Designing a minibinder against an archaeal nucleoside 2-deoxyribosyltransferase

An aspartate in a loop, with lysines nearby, marks one end of this site on the nucleoside 2-deoxyribosyltransferase of Nitrosopumilus ureiphilus. The other end is a helix with exposed hydrophobic side chains. Our 66-residue binder spans both with two helices joined by a loop. Every structure and change in binding here comes from computation, not experiment.

Target sequence: MDIYSSLKLCSLVLNQQEQTIKIFLANPLGFSEAGRFFLKEKFIPQIQNDKIRIINPWRNFDSDEKKIQEILKKDANEQDHELNEFNEFLGDRNESDLRSSDMVIAILDGVDVDSGTAAEIGLAYGLGKKIIGYRGDLRQTGENNQVQINLQVEYDIKKSGGKILNSIEQLSEYLKNEVEHI

Starting binder: SAEAERELEALLKAQDYFSEQYLANRKLYQTSDYGRVRLRARREMRKYRKLARAAQDRYNAVLPLA

Modelled complex:
Amino acid sequence: MDIYSSLKLCSLVLNQQEQTIKIFLANPLGFSEAGRFFLKEKFIPQIQNDKIRIINPWRNFDSDEKKIQEILKKDANEQDHELNEFNEFLGDRNESDLRSSDMVIAILDGVDVDSGTAAEIGLAYGLGKKIIGYRGDLRQTGENNQVQINLQVEYDIKKSGGKILNSIEQLSEYLKNEVEHI
Amino acid sequence: SAEAERELEALLKAQDYFSEQYLANRKLYQTSDYGRVRLRARREMRKYRKLARAAQDRYNAVLPLA
């Protein structure tokens, strides 16, 4: 490589922006208007900063809902085909978002951990990604006084190197410290 | 000087090596879905960018002496 090309290559490398840490936000809150409001207006704003990128699987809710409503206007055969394909698209998008992430935050609220969230926790654990849980729910759902949630879901979170935090403030603090070490 | 010219040549080769290692790890980071691979690649990117910067700084310091 000649001198000009070498200096240009090095300059290009030195001018690269630092990669933000991508965090997949596994959660069922987008099923309700209240949950979507909480995610948008409180949860994400309180944890977001310039060193991380939160990947919210509910970010496309409006366009996804519009697509579903358009499909539902079609006849039964077209509906069945197009709903099946759209479900597959949604699954593929969720899995791709998770696989491309560096870490996972899982919202664990509810009388049980949501099945989709639990499946995503299991996949993230199998991929060796750190998982941090948030549980602000006051209701008890753990199998005994040693766990807050289902024993196996909590196991995956802890074994990943993460923990379950019980306030957004605790989560925000934990993330600031965590991203300094990555 | 002959010494300075030899050092410049070595520093240029070092810059090339460090820059290519950075780019290889950047590609690995962008294409892997495994947490350990992504974490290591990210650390290697920071390492080689730092080494590339040090080699460039030294190159610029030696250049006037050649």

Each variant carries swaps made in the template, meaning the best binder so far.

Variant 1. The binder's Arg26, on the first helix, hydrogen-bonds to target Gln16, while Arg53, on the second, rests against target Leu14. In the model, do R26K and R53N tighten or loosen the complex? Result: They loosen it greatly, leaving no reliable pose. Lysine has fewer hydrogen-bonding options than arginine, and asparagine may be too short to cover the leucine, so either swap could be responsible.

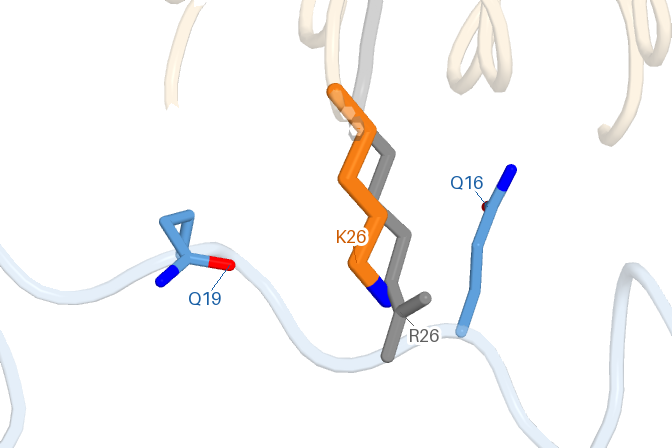
R26K near target Gln16 and Gln19, with the old side chain gray, the new one orange and target residues blue. Only one of the repeated predictions is pictured each time, with dashes for its possible hydrogen bonds; some don't hold up in repeat predictions, and the text doesn't count them.

Variant 2. In the binder's loop, Asp33 packs against target Arg99 and forms a salt bridge with it, while its backbone hydrogen-bonds to target Lys129. True or false: D33L is predicted to outperform the template. Result: False, it falls far behind, and its placement becomes uncertain. Leucine is similar in size but uncharged, which points to the lost salt bridge as the likely cause.

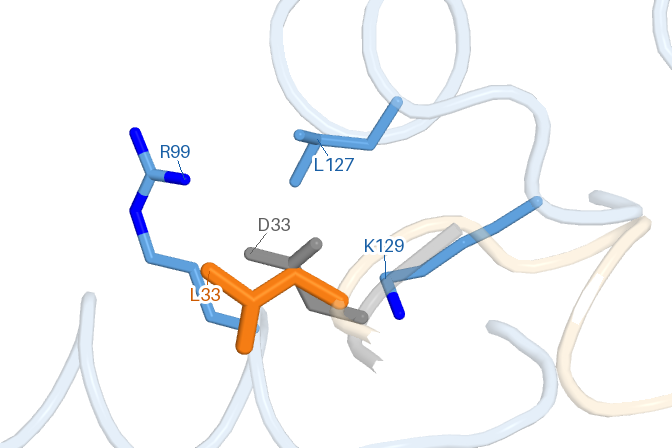
D33L with target Arg99, Leu127 and Lys129.

Variant 3. R26Q revisits the hydrogen bond to target Gln16, and R36P replaces an arginine that grazes target Gly128 from the start of the second helix. Is this variant predicted to retain less affinity than the template? Result: No, it holds more and becomes the new template. Gln26 keeps the hydrogen bond and Pro36 packs against Gly128. Nearby, binder Tyr22 trades packing on target Gln16 for a hydrogen bond. Glutamine offers polar pairing without charge, and proline often suits a helix's first turn, but the credit cannot be divided here.

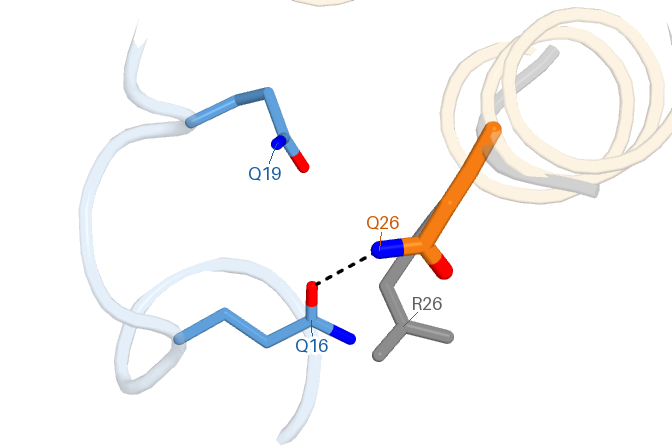
R26Q beside target Gln16 and Gln19.

Variant 4. The binder's Ser32, in the loop, only brushes target Arg99. Arg38, on the second helix, forms a salt bridge with target Asp102 and hydrogen-bonds to the backbone of target Ser100 and Ser101. Do S32N and R38K tighten or loosen the modelled complex? Result: They loosen it sharply, and no convincing pose remains. Lysine keeps the charge, but probably cannot engage all these partners as arginine's broad guanidinium group does. Asn32 may also contribute.

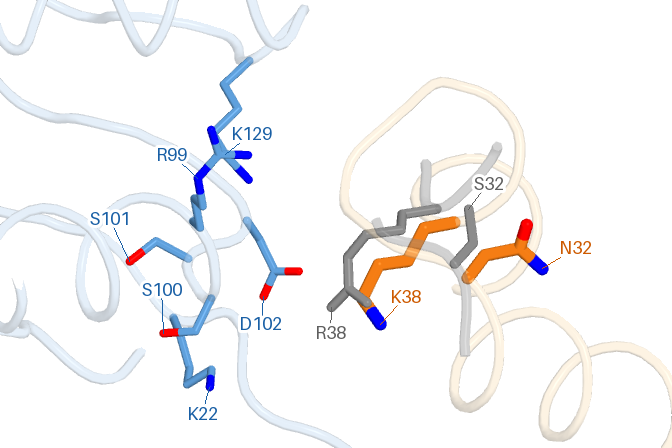
R38K and S32N near target Arg99, Ser100, Ser101 and Asp102.

Variant 5. On the binder's first helix, Ser19 sits against target Leu9. True or false: S19W should outperform the template in predicted binding. Result: False, it does much worse, with no dependable docking. Tryptophan might seem a natural partner for leucine, but the helices probably lie too close here to admit its rings.

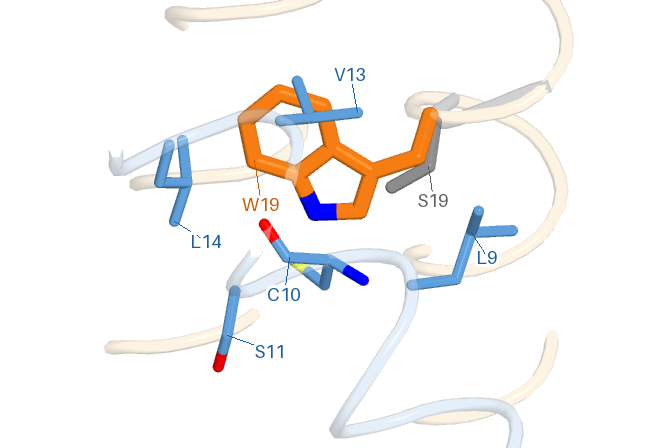
S19W overlaid on the template's pose, near target Leu9, Cys10 and Val13.

Variant 6. R38Y replaces the arginine paired with target Asp102, and Q56Y replaces a second-helix glutamine lying against target Cys10 and Leu14. Does this variant retain less computed affinity than the template? Result: Yes, far less, and the model cannot place it with confidence. Tyrosine at 38 cannot form the salt bridge, a plausible explanation, although crowding at 56 is also possible.

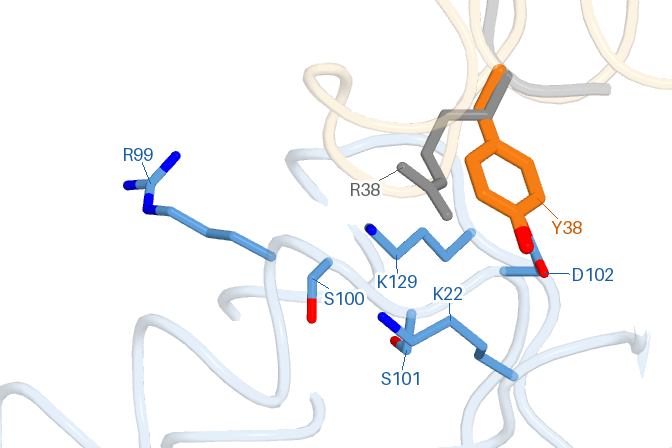
R38Y overlaid on the template's pose, near target Ser100, Ser101 and Asp102.

Variant 7. The binder's Arg49, midway along the second helix, packs against target Leu14 and hydrogen-bonds to the backbone of Leu14 and Gln16. In the model, does R49H tighten or loosen the complex? Result: Neither, it is about unchanged, so the template stays. His49 keeps the Leu14 contacts and leans on target Val13, while binder Arg46 gains a salt bridge to target Glu18. These gains may offset the lost bond to Gln16.

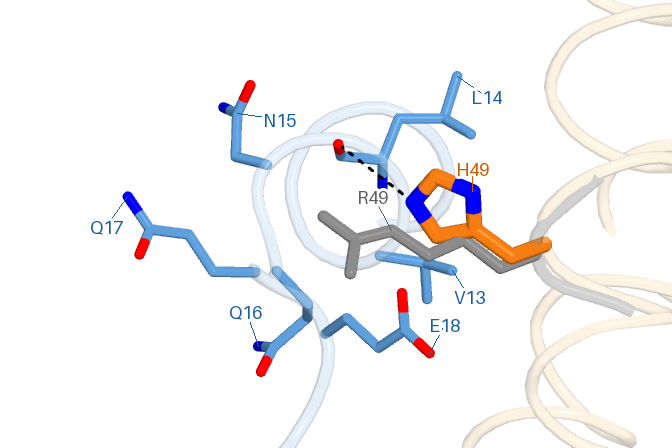
R49H along the target stretch from Val13 to Glu18.

Variant 8. The binder's Gln15, on the first helix, packs against target Cys10. True or false: Q15M is expected to bind better than the template. Result: True, and the swap is carried forward. Met15 keeps Cys10 and also reaches target Leu7. A flexible, nonpolar side chain likely suits this greasy patch better than an amide, which must shed water to pack there.

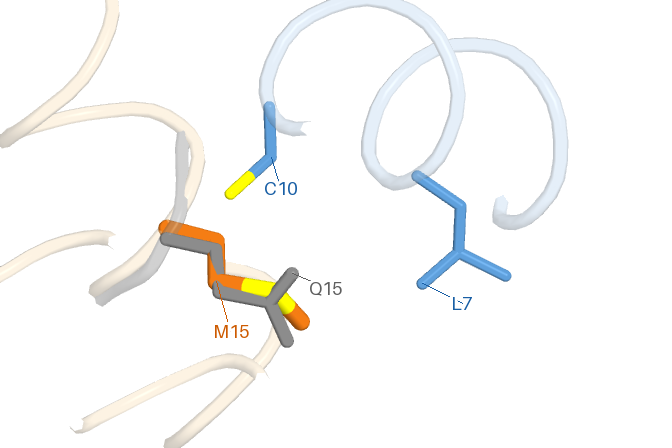
Q15M with target Leu7 and Cys10.

Variant 9. D33E lengthens the binder's loop aspartate, the salt-bridge partner of target Arg99. Does it retain less predicted affinity than the template? Result: No, it retains about the same, and Asp33 stays. Glutamate preserves the packing, the salt bridge and the backbone bond to target Lys129. Taken with D33L, this suggests that charge matters more than exact length.

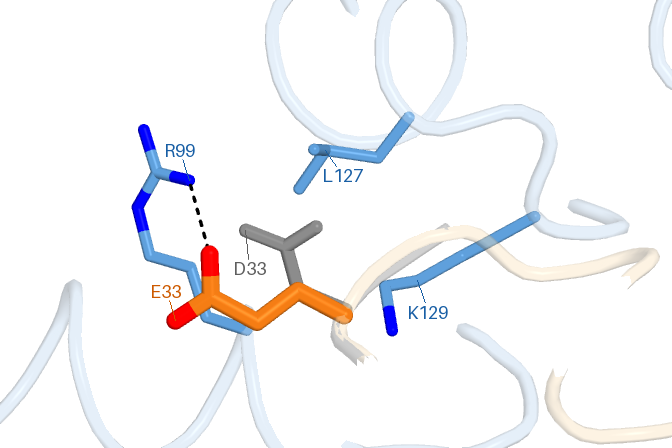
D33E with target Arg99, Leu127 and Lys129.

Variant 10. R38F changes the arginine that engages target Ser100, Ser101 and Asp102, while R43E reverses the charge of a second-helix residue with no lasting target contact. Do they tighten or loosen the computed complex? Result: They loosen it severely, and the pose is no longer trustworthy. Phenylalanine supplies neither charge nor side-chain hydrogen bonds. Every replacement of Arg38 so far has had a companion swap, but the shared outcome implicates this arginine.

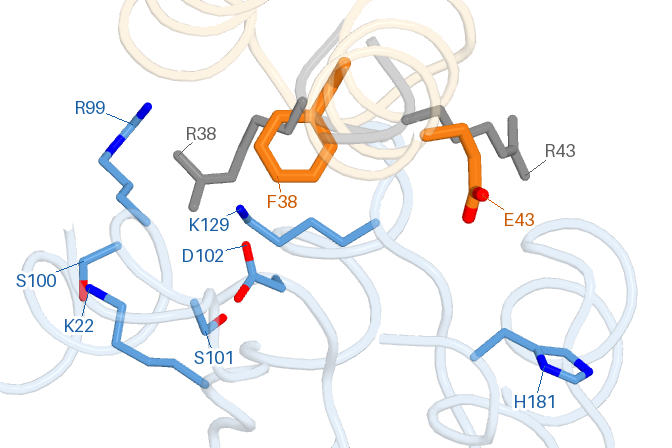
R38F and R43E, with target residues including Ser100, Asp102 and His181.

Variant 11. S32A alters the loop serine at the fringe of target Arg99, and R43K alters the arginine that has no regular target partner. True or false: this pair would beat the template in modelled binding. Result: False, they roughly tie, and neither swap is kept. Ala32 still only skims Arg99, and Lys43 finds no steady partner. Mild changes at these peripheral positions appear to matter little.

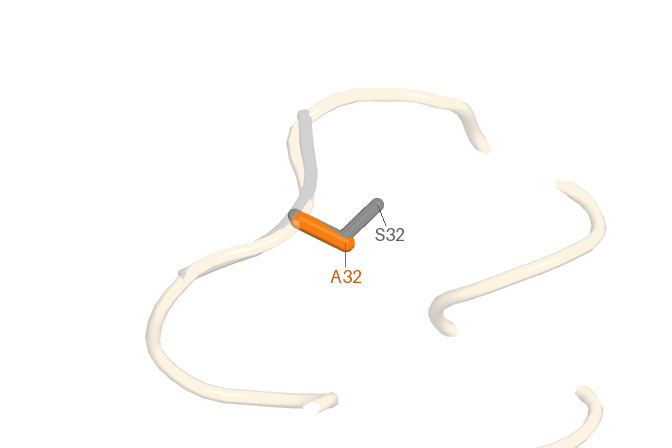
S32A, with no target residue close enough to be drawn.

Variant 12. The binder's Pro36 rests on target Gly128, while Gln56 now hydrogen-bonds to target Ser11 and packs against Leu14. With P36R and Q56H, is less affinity predicted? Result: No, about the same, so the template stands. Arg36 makes only glancing contact, and His56 lies against target Cys10 and Leu14 without the hydrogen bond. Proline thus looks dispensable, unless histidine is making up for its loss.

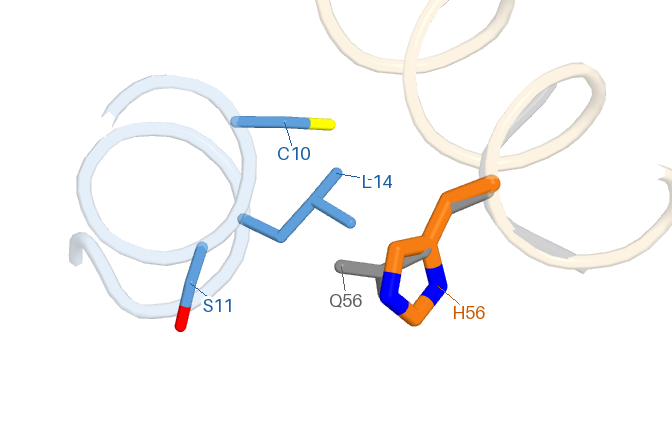
Q56H near target Cys10, Ser11 and Leu14.

Variant 13. On the binder's first helix, Leu12 packs against target Ile3 and Leu7, while Tyr22 covers target Val13 and hydrogen-bonds to Gln16. In the model, do L12P and Y22R tighten or loosen the complex? Result: They loosen it greatly, with no credible pose. Proline this far into a helix disrupts backbone hydrogen bonding, and arginine puts a charge beside a hydrophobic valine. Either could explain the drop.

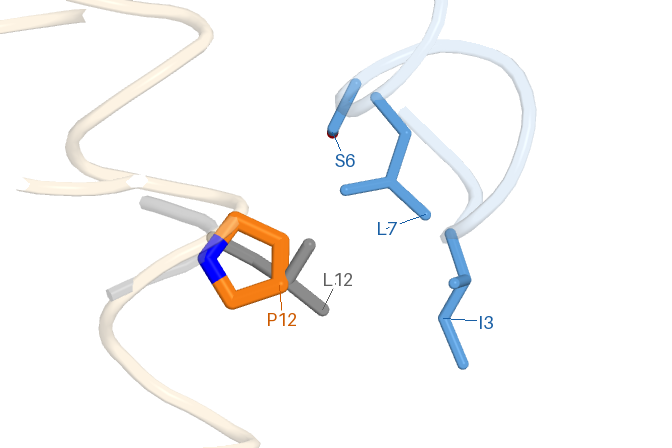
L12P overlaid on the template's pose, near target Ile3, Ser6 and Leu7.

Variant 14. The binder's Asp16, on the first helix, touches target Ser6 and hydrogen-bonds to it. True or false: D16T is predicted to outperform the template. Result: True, and it becomes the template. Thr16 keeps the hydrogen bond and adds packing against target Met1. Threonine probably fits because it offers a hydroxyl and a methyl group without bringing a charge to a largely nonpolar surface.

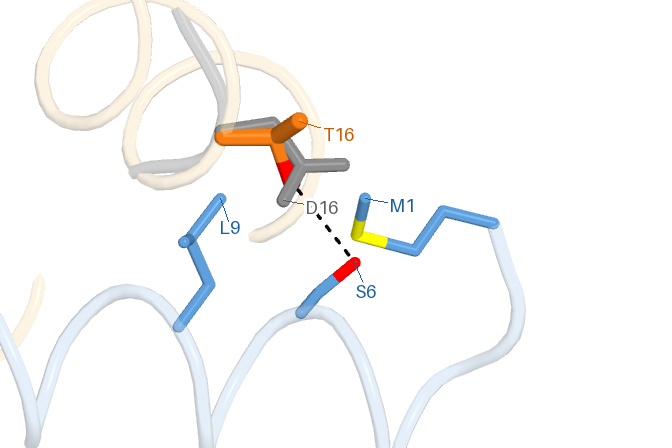
D16T with target Met1, Ser6 and Leu9.

Variant 15. The binder's Arg49 bonds to the backbone of target Leu14 and Gln16 and now also forms a salt bridge with target Glu18, while Gln56 packs against Leu14. With R49Q and Q56S, is less affinity predicted? Result: No, the variant holds more, and both swaps are kept. Gln49 hydrogen-bonds to the backbone of target Val13 and Gln16, and Ser56 makes little contact. Binder Arg42 and Arg46 take over Glu18, and Arg53 gains a bond to the Leu14 backbone. Smaller side chains may let these neighbors settle better, though some contacts are lost elsewhere and neither swap is tested alone.

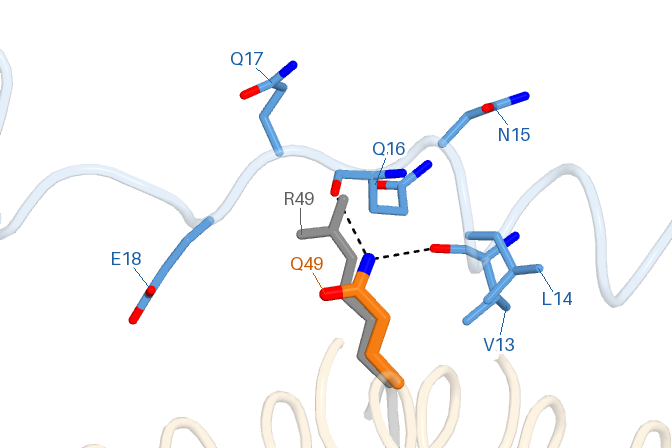
R49Q along the target stretch from Val13 to Glu18.

That last variant is the overall best, carrying Q15M, D16T, R26Q, R36P, R49Q and Q56S. It is predicted to bind far better than the starting design, with a confidently modelled interface, although the Met15 contact with target Leu7 and the Thr16 contact with target Met1 do not persist.

Final binder: SAEAERELEALLKAMTYFSEQYLANQKLYQTSDYGPVRLRARREMRKYQKLARAASDRYNAVLPLA

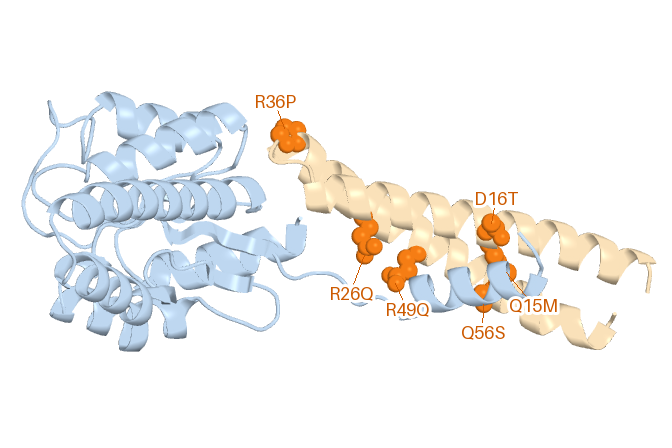
The final complex, with the target pale blue, the binder pale orange and side chains that differ from the start as orange spheres.

So what does this target want? Along its hydrophobic helix, the predictions favor nonpolar packing from binder Leu12, Met15 and Tyr22, a small residue at 19, and a neutral hydrogen-bonding threonine at 16. Around target Gln16, they favor glutamines at binder positions 26 and 49, though each arrives with a second swap. At the charged end, they favor an acid at 33 for target Arg99 and arginine at 38 for target Asp102 and the adjoining backbone. Binder Arg42 and Arg46 pair with target Glu18, but are never varied.

Binder positions 32, 36, 43 and 56 appear to allow some variety. The predictions argue against bulk at 19 and losing the charge at 33. On the less direct evidence of paired swaps, they also discourage proline at 12 and replacing Arg38, even with lysine.